The target is a cytoplasmic protein from unclassified Deltaproteobacteria, or possibly one domain of it.

Target sequence: MMDEQPDNLEFKIDRSNLYSEESFSDLKTGTIKRLTPVKADGSMDKSRKTIFVGHTSILTPNGPLPIQNNIPAKDLQQAIKKFPEVMQLAMDQLIEEVKRYQEQEQGRIQKADSGLIIPGR

Starting minibinder: MSEEEEEEREREQNRRLKELFLLLLEILLNPDLRIMRRRGVSEEDIEEMEALYKELVEEIVESEDVQGTYQKAYERMEELYKRIMRRAERQ

A model of the two together, with the target as the first chain:
Amino acid sequence: MMDEQPDNLEFKIDRSNLYSEESFSDLKTGTIKRLTPVKADGSMDKSRKTIFVGHTSILTPNGPLPIQNNIPAKDLQQAIKKFPEVMQLAMDQLIEEVKRYQEQEQGRIQKADSGLIIPGR
Amino acid sequence: MSEEEEEEREREQNRRLKELFLLLLEILLNPDLRIMRRRGVSEEDIEEMEALYKELVEEIVESEDVQGTYQKAYERMEELYKRIMRRAERQ
């Protein structure tokens, strides 16, 4: 039996992969999260790089459809400049995922990493 | 960024939104049609659902407010599906 069995769930935070999160939002188009690596005591981990993640969503009758992607950037200003391009790539990837789901047929509806939820009958 | 470049980017985003919502509409339709056929819904009712779908596709393609247009399309398909299934229950 594999460790991923449903009856043996373990909620462990990975102490070696911890980040402090800051959110920067224009309250309209989206949000950029700056993930600063930290050690288990919360102090800065200078051995790892800061990560930027872009977030937006599309409103549907079934709720928001979240879209996110990593933004390869050195600072927030560069992340803001790259946000449109990066989110467009994420949109293209989502569209491709939906096309593959559609090709599988039989109405199996699966939540994608981008949060796609398509309720069937 | 020039106004022309910004307008072009907005048109590309709108096109992608239309593509996404057209895919979502088709994914909604196909299970409905399968259930309807299994339940013995009349050919006229199947054709009515397919005609509505075609109309809704055109409305989304021509829309300026893609999200609002899809919301209305979703509601119209749900309403027709429920009406068709109520007819089938009276058999």
């Amino acid at each position: 039996m594999m460790d991923e069995q449903p009856d043996n769930l373990e909620f462990k935070i990975d102490r070696s992969n911890l980040y402090s999160e800051e959110s920067f939002s224009d309250l309209k188009t989206g949000t950029i999260k700056r993930l600063t690596p930290v050690k288990a005591d919360g102090s800065m981990d200078k051995s790892r790089k800061t990560i930027f993640v872009g977030h937006t969503s599309i409103l549907t009758p079934n709720g928001p459809l979240p879209i996110q992607n990593n933004i390869p950037a050195k600072d927030l200003q560069q992340a803001i400049k790259k946000f449109p391009e990066v989110m467009q790539l994420a949109m293209d990837q989502l569209i491709e995922e939906v096309k593959r789901y559609q090709e599988q047929e039989q109405g199996r509806i699966q939540k994608a990493d981008s949060g796609l939820i398509i309720p069937g009958r | 960024m020039s106004e022309e470049e910004e307008e072009e980017r907005e048109r590309e985003q709108n096109r992608r939104l239309k593509e996404l919502f057209l895919l979502l509409l088709e994914i909604l339709l196909n299970p409905d049609l399968r259930i309807m056929r299994r339940r013995g819904v009349s050919e006229e009712d199947i054709e009515e659902m397919e005609a509505l779908y075609k109309e809704l596709v055109e409305e989304i393609v021509e829309s300026e407010d893609v999200q609002g247009t899809y919301q209305k399309a979703y509601e119209r398909m749900e309403e027709l599906y429920k009406r068709i299934m109520r007819r089938a229950e009276r058999q």

Every structure and binding outcome here comes from computation rather than experiment.

The binder's Tyr74, in helix 3, rests against Pro61 and hydrogen-bonds to Asn62 in a target loop. How does predicted affinity change with Tyr74Ser?

Prediction: It falls. The design has no reliable docked position, probably because serine is too short to replace the ring against the loop. The starting design remains the parent sequence.

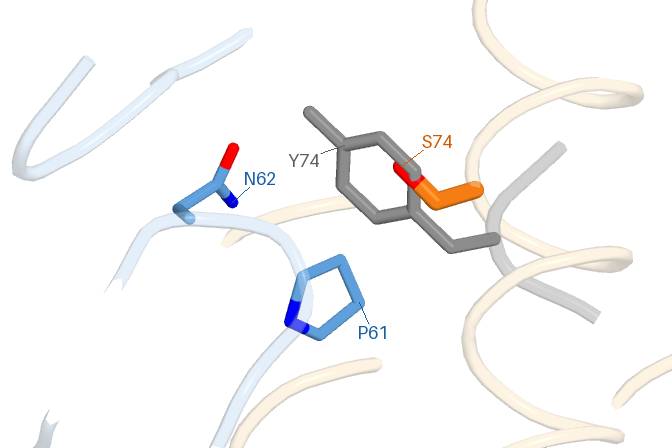
Tyr74Ser beside the target's Pro61 and Asn62, with the old side chain in gray, the new one in orange and target residues in blue. These views use one predicted model apiece and draw its polar contacts as dashes; some don't hold up in repeat predictions, and the text doesn't count them.

In helix 1, the binder's Gln13 only grazes the target's Gln88. Does binding get worse or better with Gln13Tyr?

Prediction: Better, most likely. Tyrosine lies against the target's Met91, and the binder's Leu17 loses that contact while its Arg16 gains a hydrogen bond to Gln88. An aromatic ring plausibly suits methionine's nonpolar surface. This design becomes the parent sequence.

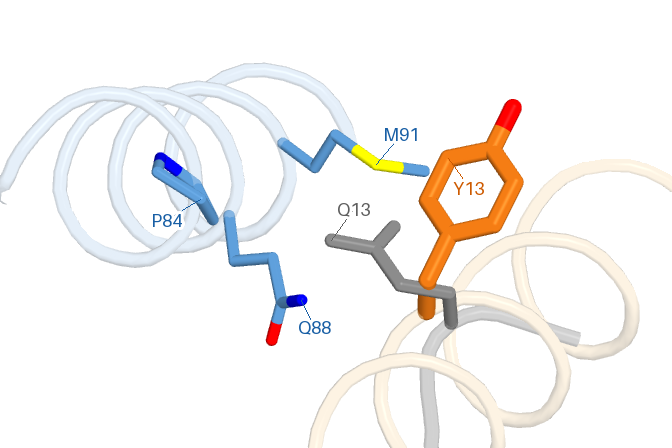
Gln13Tyr with the target's Pro84, Gln88 and Met91.

Farther along helix 1, the binder's Glu26 touches and hydrogen-bonds to the target's Gln102. How does Glu26Ile compare with the parent sequence?

Prediction: It falls far short, with no dependable binding arrangement. Isoleucine's side chain cannot hydrogen-bond, which may make it a poor neighbor for this polar residue. Glu26 stays.

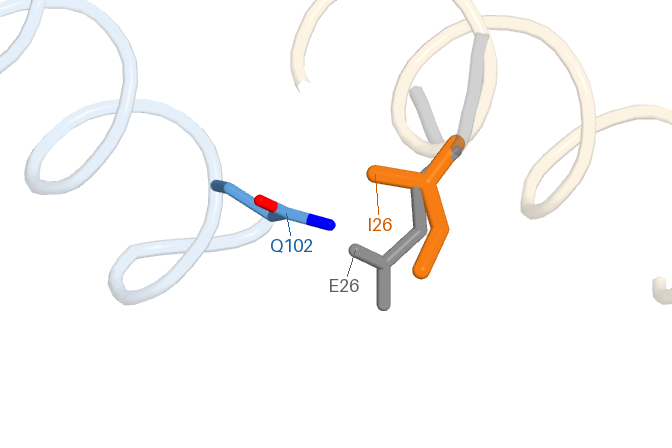
Glu26Ile overlaid on the earlier design's pose, beside the target's Gln102.

The binder's Leu20, also in helix 1, nestles against Leu94 and Ile95 on a target helix. Is Leu20Met predicted to be an improvement?

Prediction: No, a large step backward. The model cannot place the binder with confidence. Methionine is hydrophobic too, so the site may need leucine's particular branched shape. The replacement is dropped.

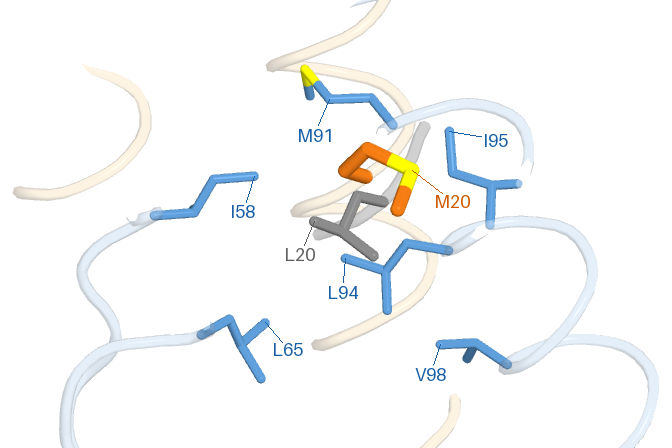
Leu20Met overlaid on the earlier pose, among target residues including Ile58, Leu94 and Ile95.

One helical turn back, the binder's Arg16 lies against the target's Gln88, Met91 and Asp92, with a hydrogen bond to Gln88 and a salt bridge to Asp92. Is Arg16Tyr an improvement on the parent sequence?

Prediction: No, it is much worse. Tyrosine touches the target's Met91, Asp92 and Ile95 but keeps neither polar bond. The binder shifts, its Ile27 leaving the target's Tyr101 and its Tyr81 meeting the target's Ile117. A rigid ring seems ill suited to this partly polar patch, and Arg16 stays for this round.

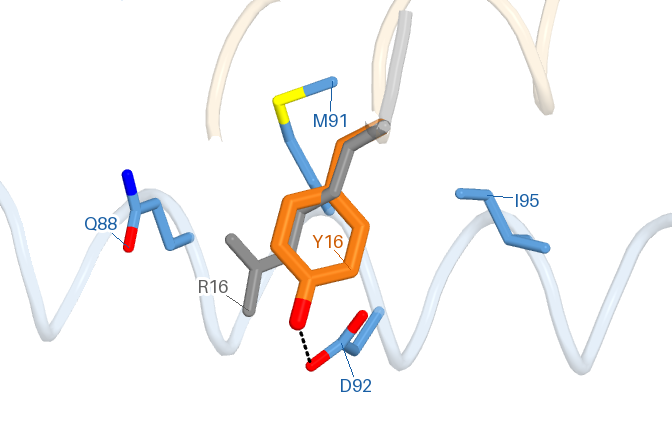
Arg16Tyr with the target's Gln88, Met91, Asp92 and Ile95.

Back at the binder's Leu20, which meets the target's Leu94 and Ile95, will Leu20Thr let the binder engage more strongly?

Prediction: No, far less strongly. No convincing complex emerges. Threonine is shorter and more polar, and together with methionine it suggests that both shape and hydrophobicity matter here. Leucine is retained.

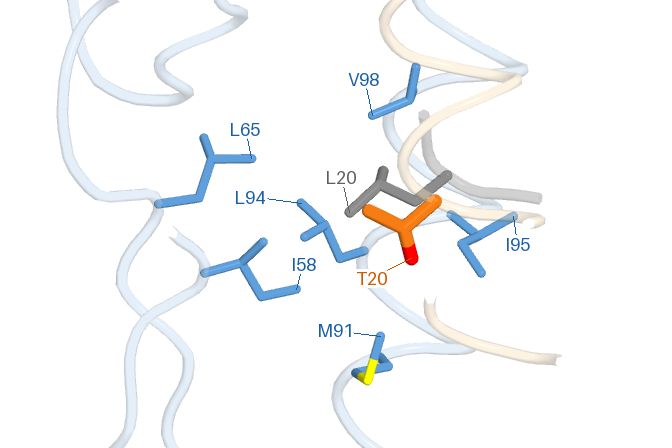
Leu20Thr overlaid on the earlier pose, among target residues including Met91, Leu94 and Ile95.

The binder's Leu28 sits in helix 1 without any lasting target contact. What does Leu28Pro do to predicted affinity?

Prediction: It drops sharply, and the binder's placement becomes uncertain. Proline lacks the backbone NH that a helix uses for hydrogen bonding, so it probably distorts the helix carrying most of the interface. The design is discarded.

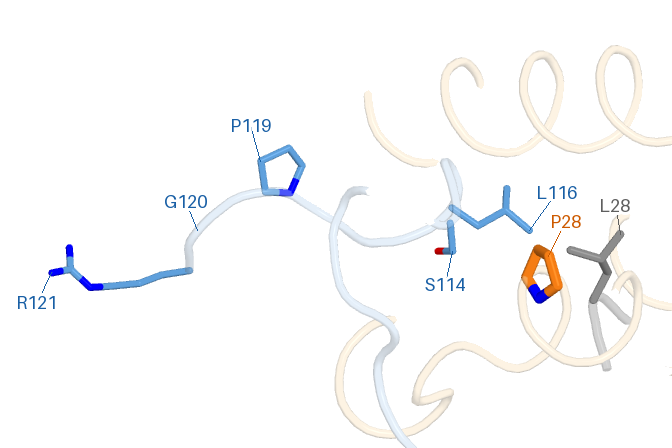
Leu28Pro with target residues including Leu116, Pro119 and Arg121.

Late in helix 1, the binder's Arg34 just brushes the target's Glu105. Is binding worse or better with Arg34Phe?

Prediction: Most likely neither. Phenylalanine finds no consistent partner. As the binder shifts, its Leu17 regains the target's Met91 and its Glu26 rests less closely on Gln102. Position 34 appears peripheral, and the parent sequence is unchanged.

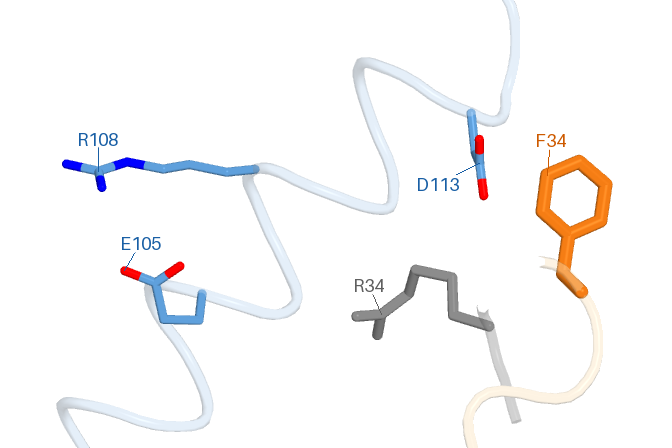
Arg34Phe with the target's Glu105, Arg108 and Asp113.

The binder's Glu12, in helix 1, makes only glancing contact with the target's Gln88. How does Glu12Lys measure up to the parent sequence?

Prediction: It falls short. Lysine holds no target contact, the binder moves, and its Glu26 no longer nestles against the target's Gln102. These small changes do not clearly explain the loss. Glu12 is kept.

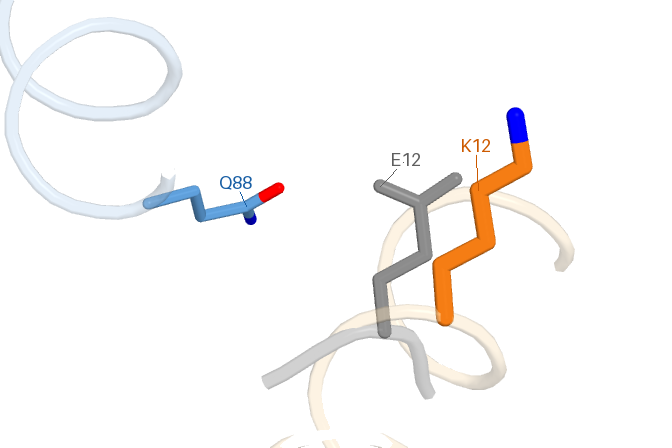
Glu12Lys beside the target's Gln88.

In the middle of helix 1, the binder's Glu19 leans on the target's Ile95 and forms a salt bridge with Lys99. Is Glu19Tyr expected to be an improvement?

Prediction: No, roughly equal. Tyrosine lies against both residues and hydrogen-bonds to Lys99. The binder shifts, so its Leu17 reaches the target's Met91, while its Glu26 loses Gln102 and its Ile27 loses Tyr101. Gains and losses may cancel, and the replacement is not adopted.

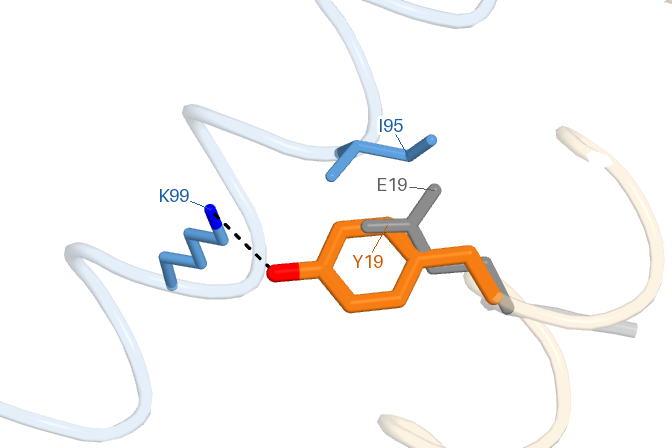
Glu19Tyr with the target's Ile95 and Lys99.

The binder's Asp32, in helix 1, formed a salt bridge with the target's Arg121 in the starting design but has no stable partner in the parent sequence. Does Asp32Asn improve binding?

Prediction: No, it's on par. Asparagine also stays clear of the target, so the charge here seems to matter little. Asp32 remains.

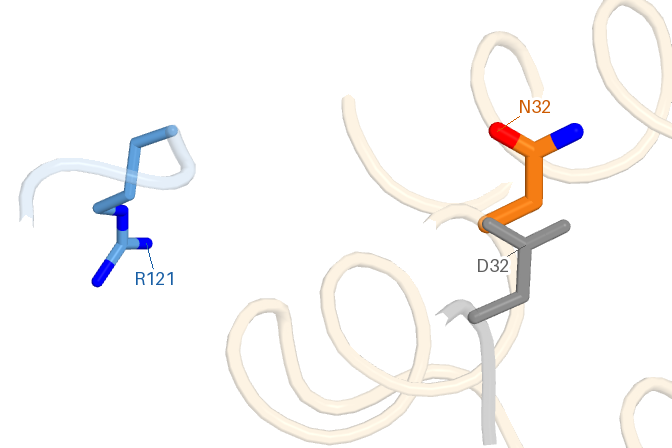
Asp32Asn with the target's Arg121.

The binder's Arg16 still touches the target's Met91, hydrogen-bonds to Gln88 and pairs its charge with Asp92. Will Arg16Gln let the binder engage more strongly?

Prediction: Yes, more strongly. Glutamine remains against Gln88 and Met91, and hydrogen-bonds to Asp92 and the backbone of Gln88. The binder shifts, loosening its Glu26 against the target's Gln102 and bringing its Glu12 near the similarly charged Asp92. Both glutamine and tyrosine give up the salt bridge, so a slim side chain that preserves polar bonds seems to count for more than charge. This is the new parent sequence.

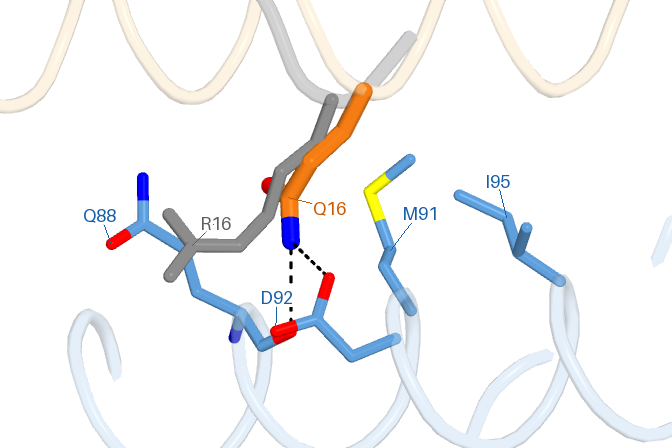
Arg16Gln with the target's Gln88, Met91, Asp92 and Ile95.

With Gln16 in place, the binder's Leu20 still sits against the target's Leu94 and Ile95. How does predicted affinity respond to Leu20Met now?

Prediction: It falls steeply, again without a trustworthy docked position. The apparent need for leucine's shape survives the change next door, so Leu20 stays.

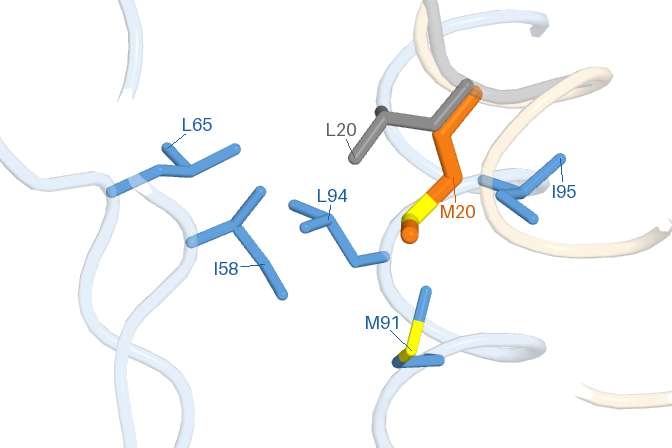
Leu20Met overlaid on the Gln16 design's pose, among target residues including Leu65, Leu94 and Ile95.

Over in helix 3, the binder's Gln71 touches the target's Pro61. Does Gln71His make binding worse or better?

Prediction: Probably neither. Histidine keeps the Pro61 contact, though the binder's Gln16 rests less closely on the target's Gln88. Either side chain seems able to cover the proline, and glutamine is retained.

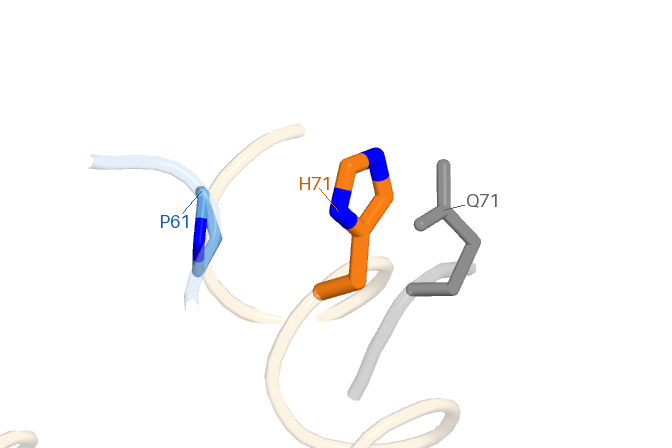
Gln71His beside the target's Pro61.

The binder's Pro31 lies within helix 1 and has no regular contact with the target. How does Pro31Arg compare with the parent sequence?

Prediction: It outperforms it. Arginine makes no lasting target contact either. The binder shifts, its Gln16 easing off the target's Gln88 and its Phe21 leaving Thr60. The contacts do not explain the gain, although removing a proline may steady the helix. The replacement is carried forward.

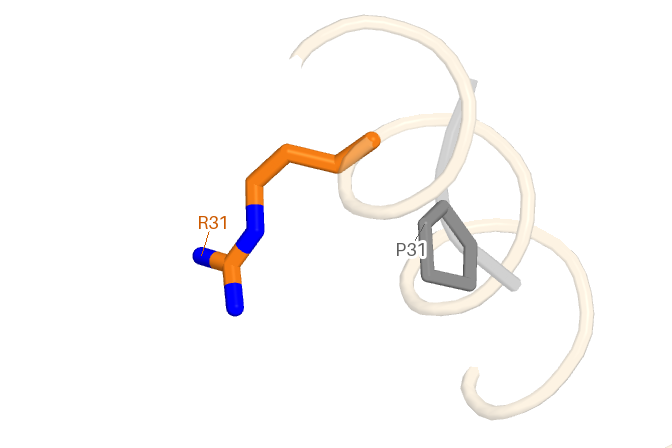
Pro31Arg with the old binder overlaid on the new pose and no target residue near enough to draw.

The binder's Glu12 now sits near the target's Asp92, and both are negatively charged. Is Glu12Lys predicted to be an improvement in this setting?

Prediction: No, about equal. Lysine removes the like-charge pairing and touches the target's Gln88. That relief may be why a replacement that hurt earlier is neutral here. The parent sequence stands.

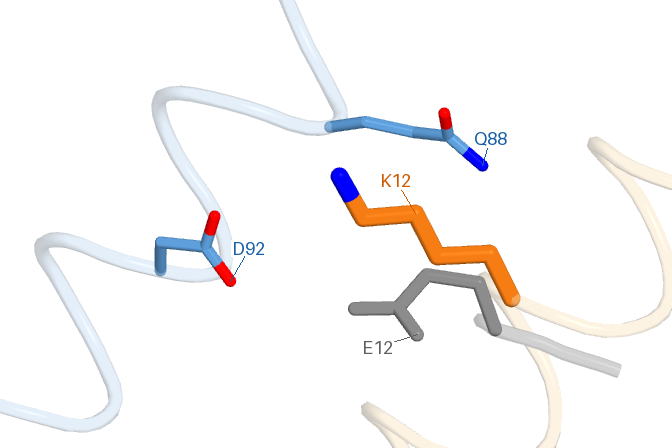
Glu12Lys with the target's Gln88 and Asp92.

The best design overall carries Gln13Tyr, Arg16Gln and Pro31Arg. It is predicted to bind far better than the starting design, with a confidently modelled interface.

Final sequence: MSEEEEEEREREYNRQLKELFLLLLEILLNRDLRIMRRRGVSEEDIEEMEALYKELVEEIVESEDVQGTYQKAYERMEELYKRIMRRAERQ

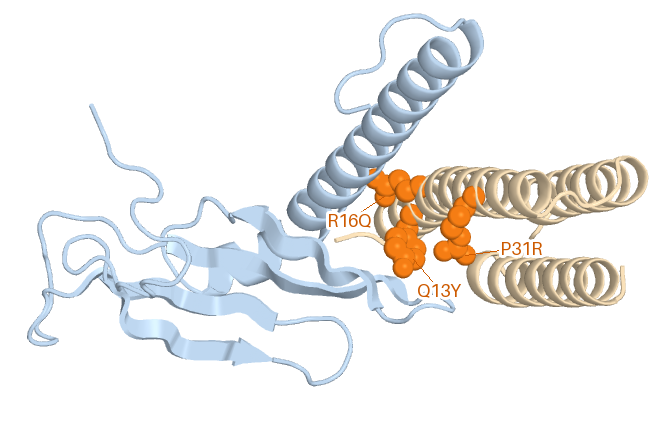
The final complex, with the target in pale blue, the binder in pale orange and side chains that differ from the start as orange spheres.

For this target, the predictions favor a binder whose helix 1 presents a hydrophobic face. Leu20 meets the target's Leu94, Leu17 and Phe21 meet Ile58, Leu23 meets Val98, and Ile27 meets Tyr101. Polar binder residues flank that face, with Gln16 bonding to the target's Gln88 and Asp92, Glu19 to Lys99, and Glu26 to Gln102. Tyrosine is favored over glutamine at binder position 13, although its Met91 contact is not evident in the final model. From helix 3, Tyr70, Gln71 and Tyr74 cover the target's Pro61, with Tyr74 also bonding to Asn62.

The predictions argue against swapping the binder's Leu20 for methionine or threonine, shrinking Tyr74 to serine, or placing a bulky ring at 16, a nonpolar side chain at 26 or proline within helix 1. Binder positions 19, 32, 34 and 71 tolerate the replacements tried, while lysine at 12 is at best neutral.